Biochemist: The target is the DNA binding protein Tfx C-terminal domain-containing protein from Ignicoccus hospitalis.

Target sequence: MLRSKGYGVTEIAKMLNTSKQNVTSLIKRGMKNVKKYEVTYKLLKASGAKRVVFFDEGVKLYDVASQLIKIADSLSIKLKGNINDIMSYLKFEGDVINGALAKPHAVGVLEDGHLVVLKDEALEEFGKLVTLYETVVNKGDLSER

Starting binder: SMSLMEFLENEEAGEKALKILREDYEENPGKYSKKKLESAEDLFNFAKSVKDPDDRAFFLFAFMALVAELLFN

Structure prediction before any mutation:
Amino acid sequence: MLRSKGYGVTEIAKMLNTSKQNVTSLIKRGMKNVKKYEVTYKLLKASGAKRVVFFDEGVKLYDVASQLIKIADSLSIKLKGNINDIMSYLKFEGDVINGALAKPHAVGVLEDGHLVVLKDEALEEFGKLVTLYETVVNKGDLSER
Amino acid sequence: SMSLMEFLENEEAGEKALKILREDYEENPGKYSKKKLESAEDLFNFAKSVKDPDDRAFFLFAFMALVAELLFN
Repeated sequence: MLRSKGYGVTEIAKMLNTSKQNVTSLIKRGMKNVKKYEVTYKLLKASGAKRVVFFDEGVKLYDVASQLIKIADSLSIKLKGNINDIMSYLKFEGDVINGALAKPHAVGVLEDGHLVVLKDEALEEFGKLVTLYETVVNKGDLSER
Repeated sequence: SMSLMEFLENEEAGEKALKILREDYEENPGKYSKKKLESAEDLFNFAKSVKDPDDRAFFLFAFMALVAELLFN
């Protein structure tokens, strides 16, 4: 959406020109953990998810899919595909050994029925964003408005 | 209540996050350099100056990711 408008590139070049060295350095440092396209995409998708569900290492893939269907149902969201399609997607996106998660995962349920699977770096970085949110909210200002 | 995405793109939430980061810097000497704190401040001020709302939301997200990294790394 943002980048589909061609003159957005021109405005960015103008902003870079205005304080070029400082802005470039700021963007690079601010984006170092989101510099990887895959991690950035996953963080953005998970941040917009209706619900994010955490699963420990060892949880059976069938149980992950079944829980996601139940959670989506409670949110009035129809997941894309049947349980077998969901399991195949989870196996493709996740780390699964012998029908179970090989490490911790989180799965975001999106409003359109798609899933976003978080593991490794994306899971770690998402956890930090959630912790920041909880920290700010627990200081009271945003929840008290 | 605010969703996580709304929080990460919210300017007022950004001000509060920056306040927390400044307090963390004062309370934990040596955890990260003053240069890193200043970089977060500069990124936030840059993000607030961006006119296009979608671009501004992205840079506010980047700012919050930097704050989270400094606080919780």

Structural biologist: All the structures and binding effects here come from computation rather than measurement.

Biochemist: I'm thinking about E12V for the binder. Is it worth it?

Structural biologist: Not for binding; no change is expected. E12, on the binder's second helix, only grazes the target's L142 and R145, and valine finds no lasting partner. The binder moves and its S39 loses a hydrogen bond to target R29, apparently at little cost. The starting design remains the current lead.

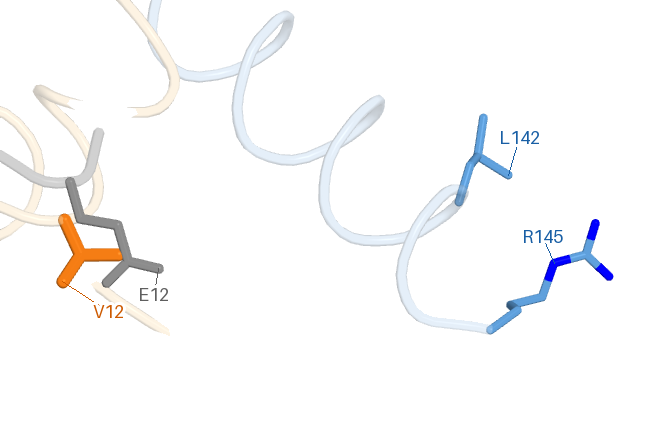
E12V beside target L142 and R145, with the old side chain gray, the new one orange and target residues blue. Dashes in these pictures mark polar contacts in a single prediction; the text goes by what most predictions agree on, which may be fewer bonds.

Biochemist: Rank M64V against the current lead. Which binds more strongly?

Structural biologist: The lead, by a wide predicted margin. M64, on the binder's fourth helix, rests against target L132, whereas valine hardly reaches L132 or L129. Binder M5 and L8 also lose their hold on target L44 and L129, respectively. A short, branched side chain probably cannot fill the space that flexible methionine does.

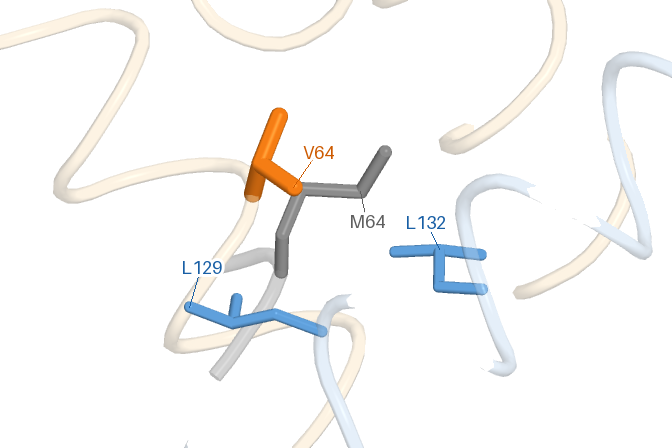
M64V with target L129 and L132.

Biochemist: Can L4Y with F59W be regarded as beneficial?

Structural biologist: No, the pair is predicted to be detrimental. On the binder's first helix, tyrosine keeps leucine's contacts with target S47, F126 and Y133 and adds V130. On the fourth, tryptophan meets target I27 as phenylalanine does. But binder M5 loses target L44 and its backbone hydrogen bond to S47, and the S39 bond to target R29 goes too. Extra bulk may displace neighbors, though neither replacement can be blamed alone.

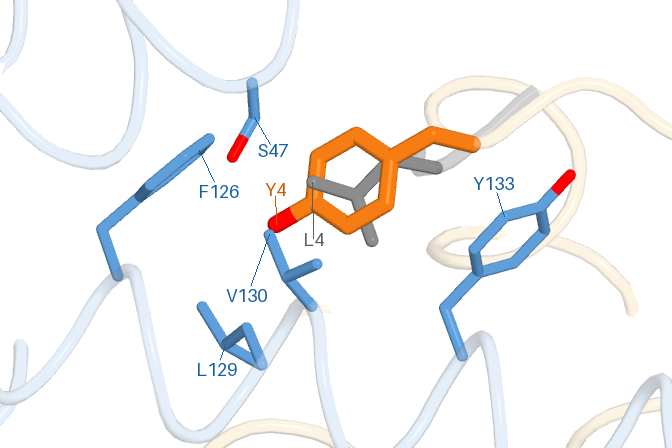
L4Y among target S47, F126, L129, V130 and Y133.

Biochemist: Does D55N help or hurt?

Structural biologist: Neither, according to the prediction. D55, on the binder's fourth helix, has no stable partner, while asparagine lies against target L2 and hydrogen-bonds to its backbone. Meanwhile, binder F46 trades target V23 for L16 and L26, binder F59 leaves target I27, and binder N73 loses its hydrogen bond to target K128. Gains and losses may cancel, and the lead stays.

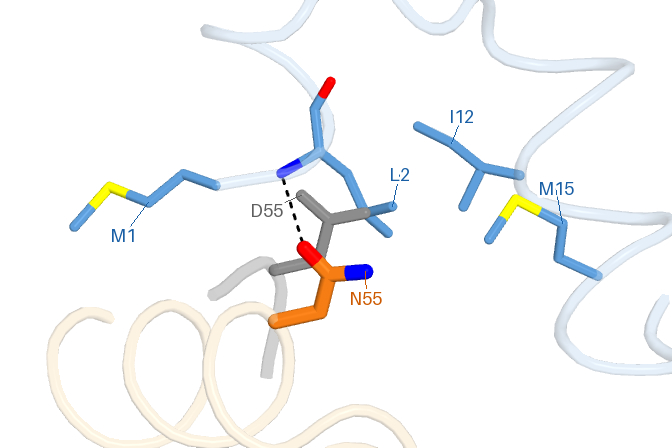
D55N near target M1, L2, I12 and M15.

Biochemist: How does A65G with A68Q compare with the current lead?

Structural biologist: It probably underperforms badly. In the lead's fourth helix, A65 brushes target L129, and A68 nestles against K128, L129 and L132. The mutant cannot be placed on the target with confidence, so there are no new contacts to interpret. Glycine might loosen the helix, or glutamine might crowd a snug site.

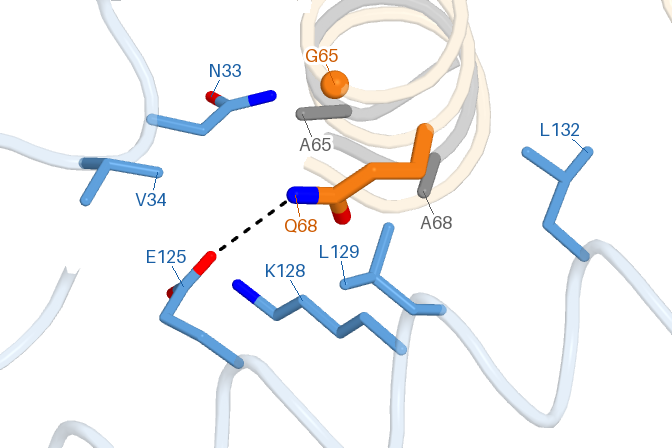
A68Q and A65G with target N33, V34, E125, K128, L129 and L132.

Biochemist: Would F7W with F61K make a stronger or a weaker candidate?

Structural biologist: Much weaker, the prediction suggests. Tryptophan on the binder's first helix keeps F7's partners, target L132, Y133 and V136. On the fourth helix, F61 covers target L43, L44 and L129, but lysine retains only L44. The binder repositions, and its L8 loses target L129. A charge among leucines is plausibly costly, but the tryptophan may contribute too.

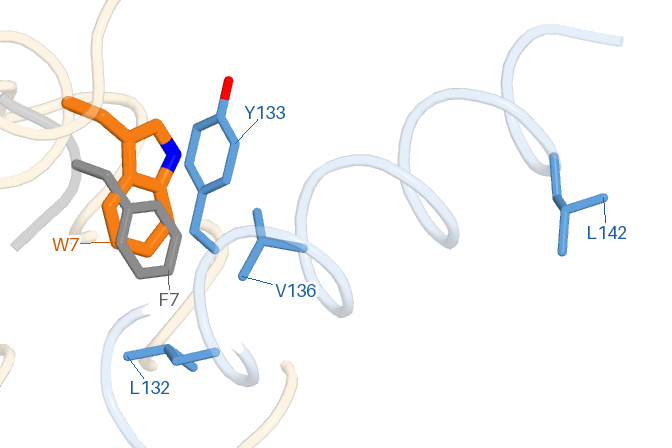
F7W against target L132, Y133, V136 and L142.

Biochemist: Is L4T with M5I worth making?

Structural biologist: Probably not; binding is predicted to fall sharply. Threonine keeps target S47 but loses the rings of F126 and Y133. Isoleucine preserves M5's backbone hydrogen bond to target S47 and its contact with G48, yet misses L44. The binder settles differently, and a new salt bridge from its D55 to target K5 does not rescue it. Both side chains may lack the necessary reach.

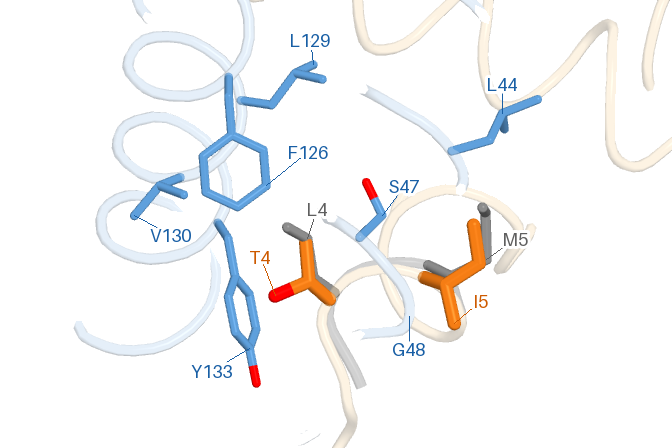
M5I and L4T with target L44, S47, G48, F126, L129, V130 and Y133.

Biochemist: Which binds more strongly, L4V or the current lead?

Structural biologist: The lead is predicted to bind far more strongly. Valine holds on to target Y133 but loses S47 and F126. As the binder shifts, its M5, F46 and F59 come away from target L44, V23 and I27, respectively. This replacement stands alone, so it suggests that being nonpolar is not enough here: leucine's length matters.

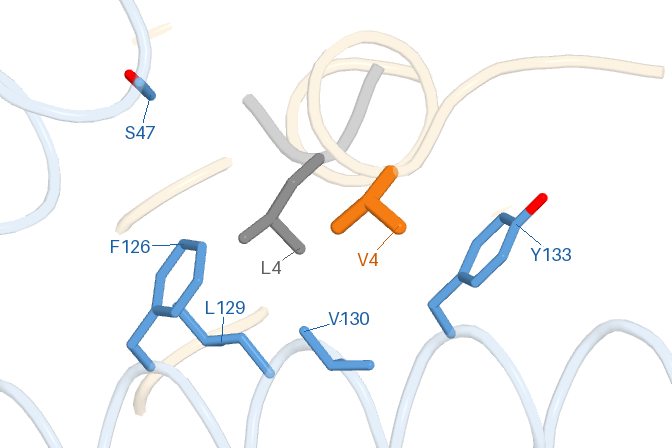
L4V amid target S47, F126, L129, V130 and Y133.

Biochemist: Is I20T with F72L beneficial for engaging the target?

Structural biologist: No, it is computed to be highly detrimental. I20, on the binder's second helix, leans on target V136 and K139, which the smaller, more polar threonine scarcely reaches. F72, near the end of the fourth helix, spans target K128, T131 and L132, and leucine gives up L132. Both changes thin the nonpolar contact, and their shares of the loss cannot be separated.

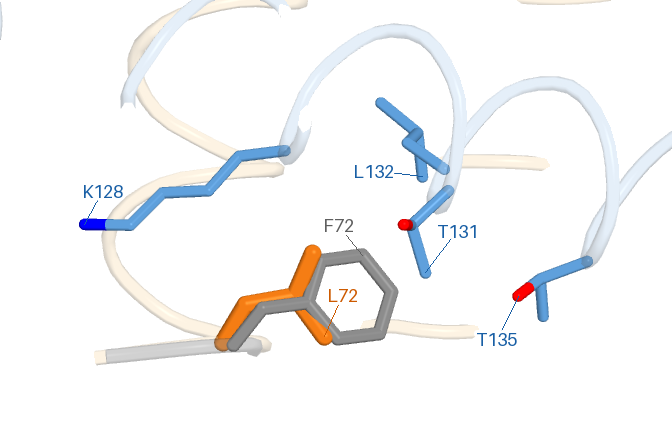
F72L beside target K128, T131, L132 and T135.

Biochemist: Does K36Q with F59Y help or hurt?

Structural biologist: It is predicted to help. K36, on the binder's third helix, sits close to target K32, positive charge against positive charge, whereas neutral glutamine merely brushes it. At binder position 59, tyrosine lies against target V23 where phenylalanine meets I27. Relief of repulsion is a reasonable explanation, but either replacement could be responsible. Both carry forward in the new lead.

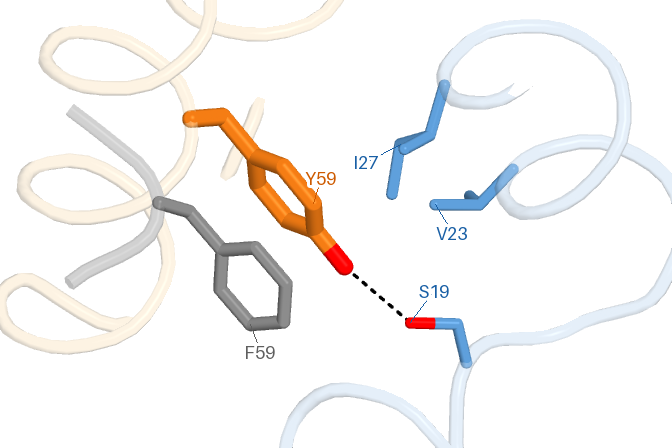
F59Y near target S19, V23 and I27.

Biochemist: Evaluate M2L with F7W against the current lead.

Structural biologist: It probably underperforms. M2, in the binder's opening loop, makes a backbone hydrogen bond to target Y133, and leucine leaves only a glancing contact. In this lead, F7 touches target L132, Y133, V136 and L142, and tryptophan drops L142. Both mutants containing F7W fare worse, but each carries another change, so the case against tryptophan is only suggestive.

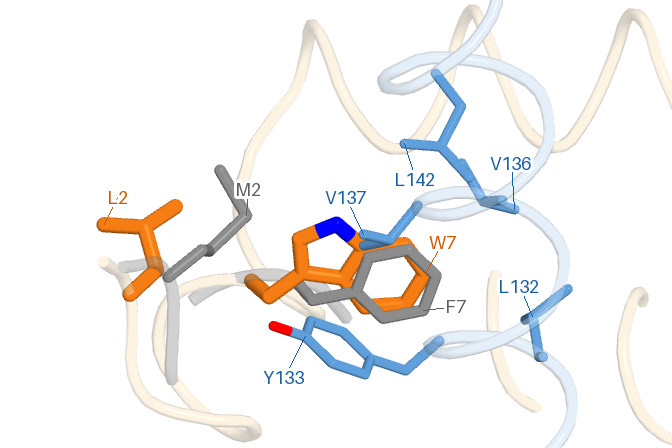
F7W and M2L with target L132, Y133, V136, V137 and L142.

Biochemist: Would F61V be a stronger or a weaker candidate?

Structural biologist: Stronger, it seems from the prediction. Valine keeps target L43 and L44 and lets go of L129. The binder reseats itself, bringing its F58 against target Y37, T40 and Y41. It gives up contacts from its Y59 and L66 to target V23 and G30, and a salt bridge from its E69 to target K128. I infer that a smaller side chain permits the new fit while staying nonpolar, unlike the earlier lysine. F61V joins the current lead.

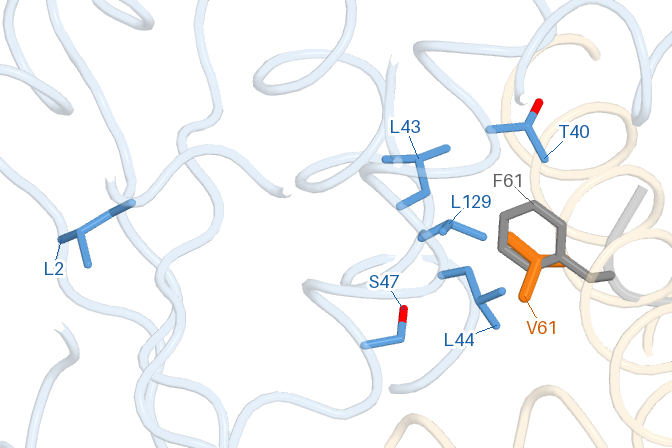
F61V with target L2, T40, L43, L44, S47 and L129.

Biochemist: What about L4E? Is that worth it?

Structural biologist: Probably not; a large drop in binding is predicted. Glutamate still touches target Y133, but loses S47 and F126 and brings its negative charge near target E134. The binder moves, and its M5 exchanges target L44 and G48 for F126. Even a new hydrogen bond from binder E9 to target S47 fails to compensate. Repulsion probably compounds the lost nonpolar fit.

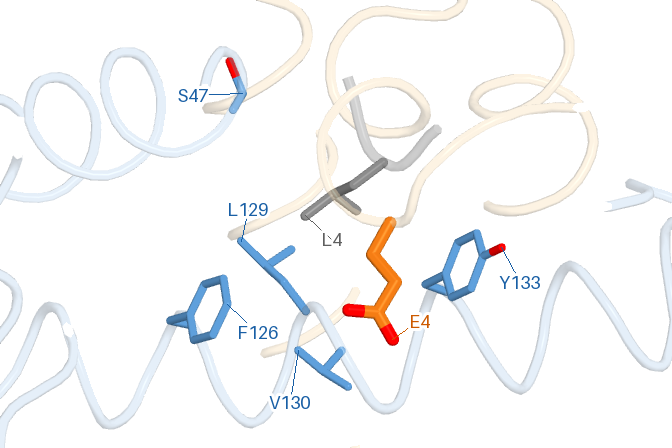
L4E among target S47, F126, L129, V130 and Y133.

Biochemist: How does F58W rank against the current lead?

Structural biologist: The lead is expected to bind more strongly. Its F58, on the fourth helix, now sits among target M31, Y37, T40, Y41 and L44. Tryptophan keeps the tyrosines and threonine but loses M31 and L44, although binder A68 regains target L129. The larger ring system seems to fit this hollow less well.

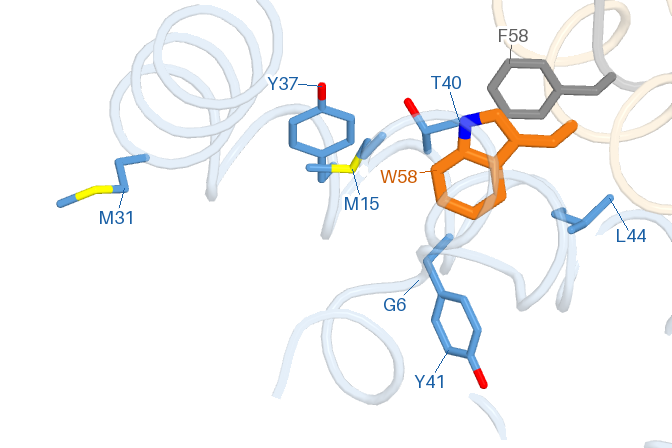
F58W with target G6, M15, M31, Y37, T40, Y41 and L44.

Biochemist: Can Y59E be considered beneficial?

Structural biologist: No, it is predicted to be inconsequential. Since F61V, binder Y59 has no persistent target contact, and glutamate makes none either, which probably explains the tolerance. The binder moves and its I20 loses target K139 without an evident penalty. Tyrosine stays.

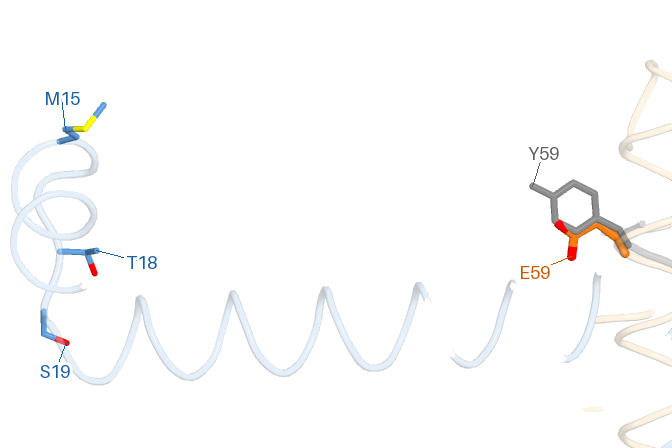
Y59E near target M15, T18 and S19.

Biochemist: Does E69R with N73I help or hurt?

Structural biologist: Neither, as modelled. E69, on the binder's fourth helix, forms a salt bridge with the target's K36. Arginine puts a like charge beside that lysine but pairs with target E125, perhaps an even trade. At the binder's tail, N73 only skims target K128, and isoleucine has no regular partner. Binder I20 again loses target K139. The lead is unchanged.

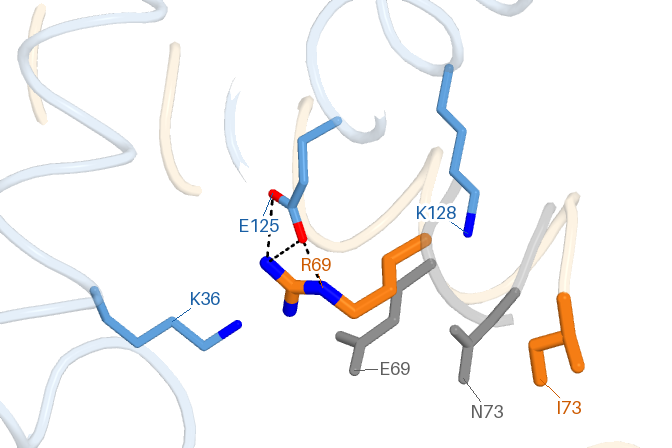
E69R and N73I with target K36, E125 and K128.

Biochemist: Which design comes out best overall?

Structural biologist: The one carrying K36Q, F59Y and F61V. It is predicted to bind far better than the starting design, with a confidently modelled interface.

Final binder: SMSLMEFLENEEAGEKALKILREDYEENPGKYSKKQLESAEDLFNFAKSVKDPDDRAFYLVAFMALVAELLFN

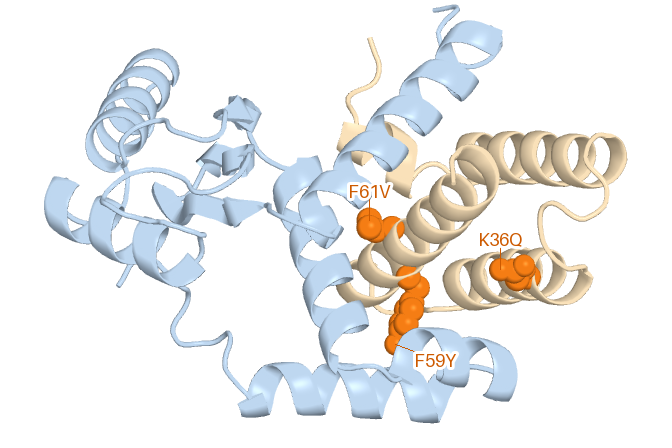
The final complex, with the target pale blue, the binder pale orange and side chains that differ from the start as orange spheres.

Biochemist: So what does this target want from a binder?

Structural biologist: The predictions favor well-fitted nonpolar side chains, chiefly from the binder's first and fourth helices. On the first, they favor leucine at 4 against target S47, F126 and Y133. On the fourth, they favor phenylalanine at 58 among target M31, Y37, T40, Y41 and L44, compact valine at 61 against L43 and L44, and methionine at 64 reaching L132. Each of those has support from a single replacement.

Paired replacements argue more tentatively for keeping binder M2, M5, F7, I20, A65, A68 and F72. Most of these help cover the target's surface around L44, L132, Y133 and V136. They also suggest a neutral residue at binder position 36. Positions 12, 55, 59, 69 and 73 tolerate the changes tried, and new polar contacts alone promise no gain.

The predictions disfavor shortening binder L4 or M64, enlarging F58 and putting a negative charge at position 4. Lysine at 61, against the target's leucines, is probably best avoided too.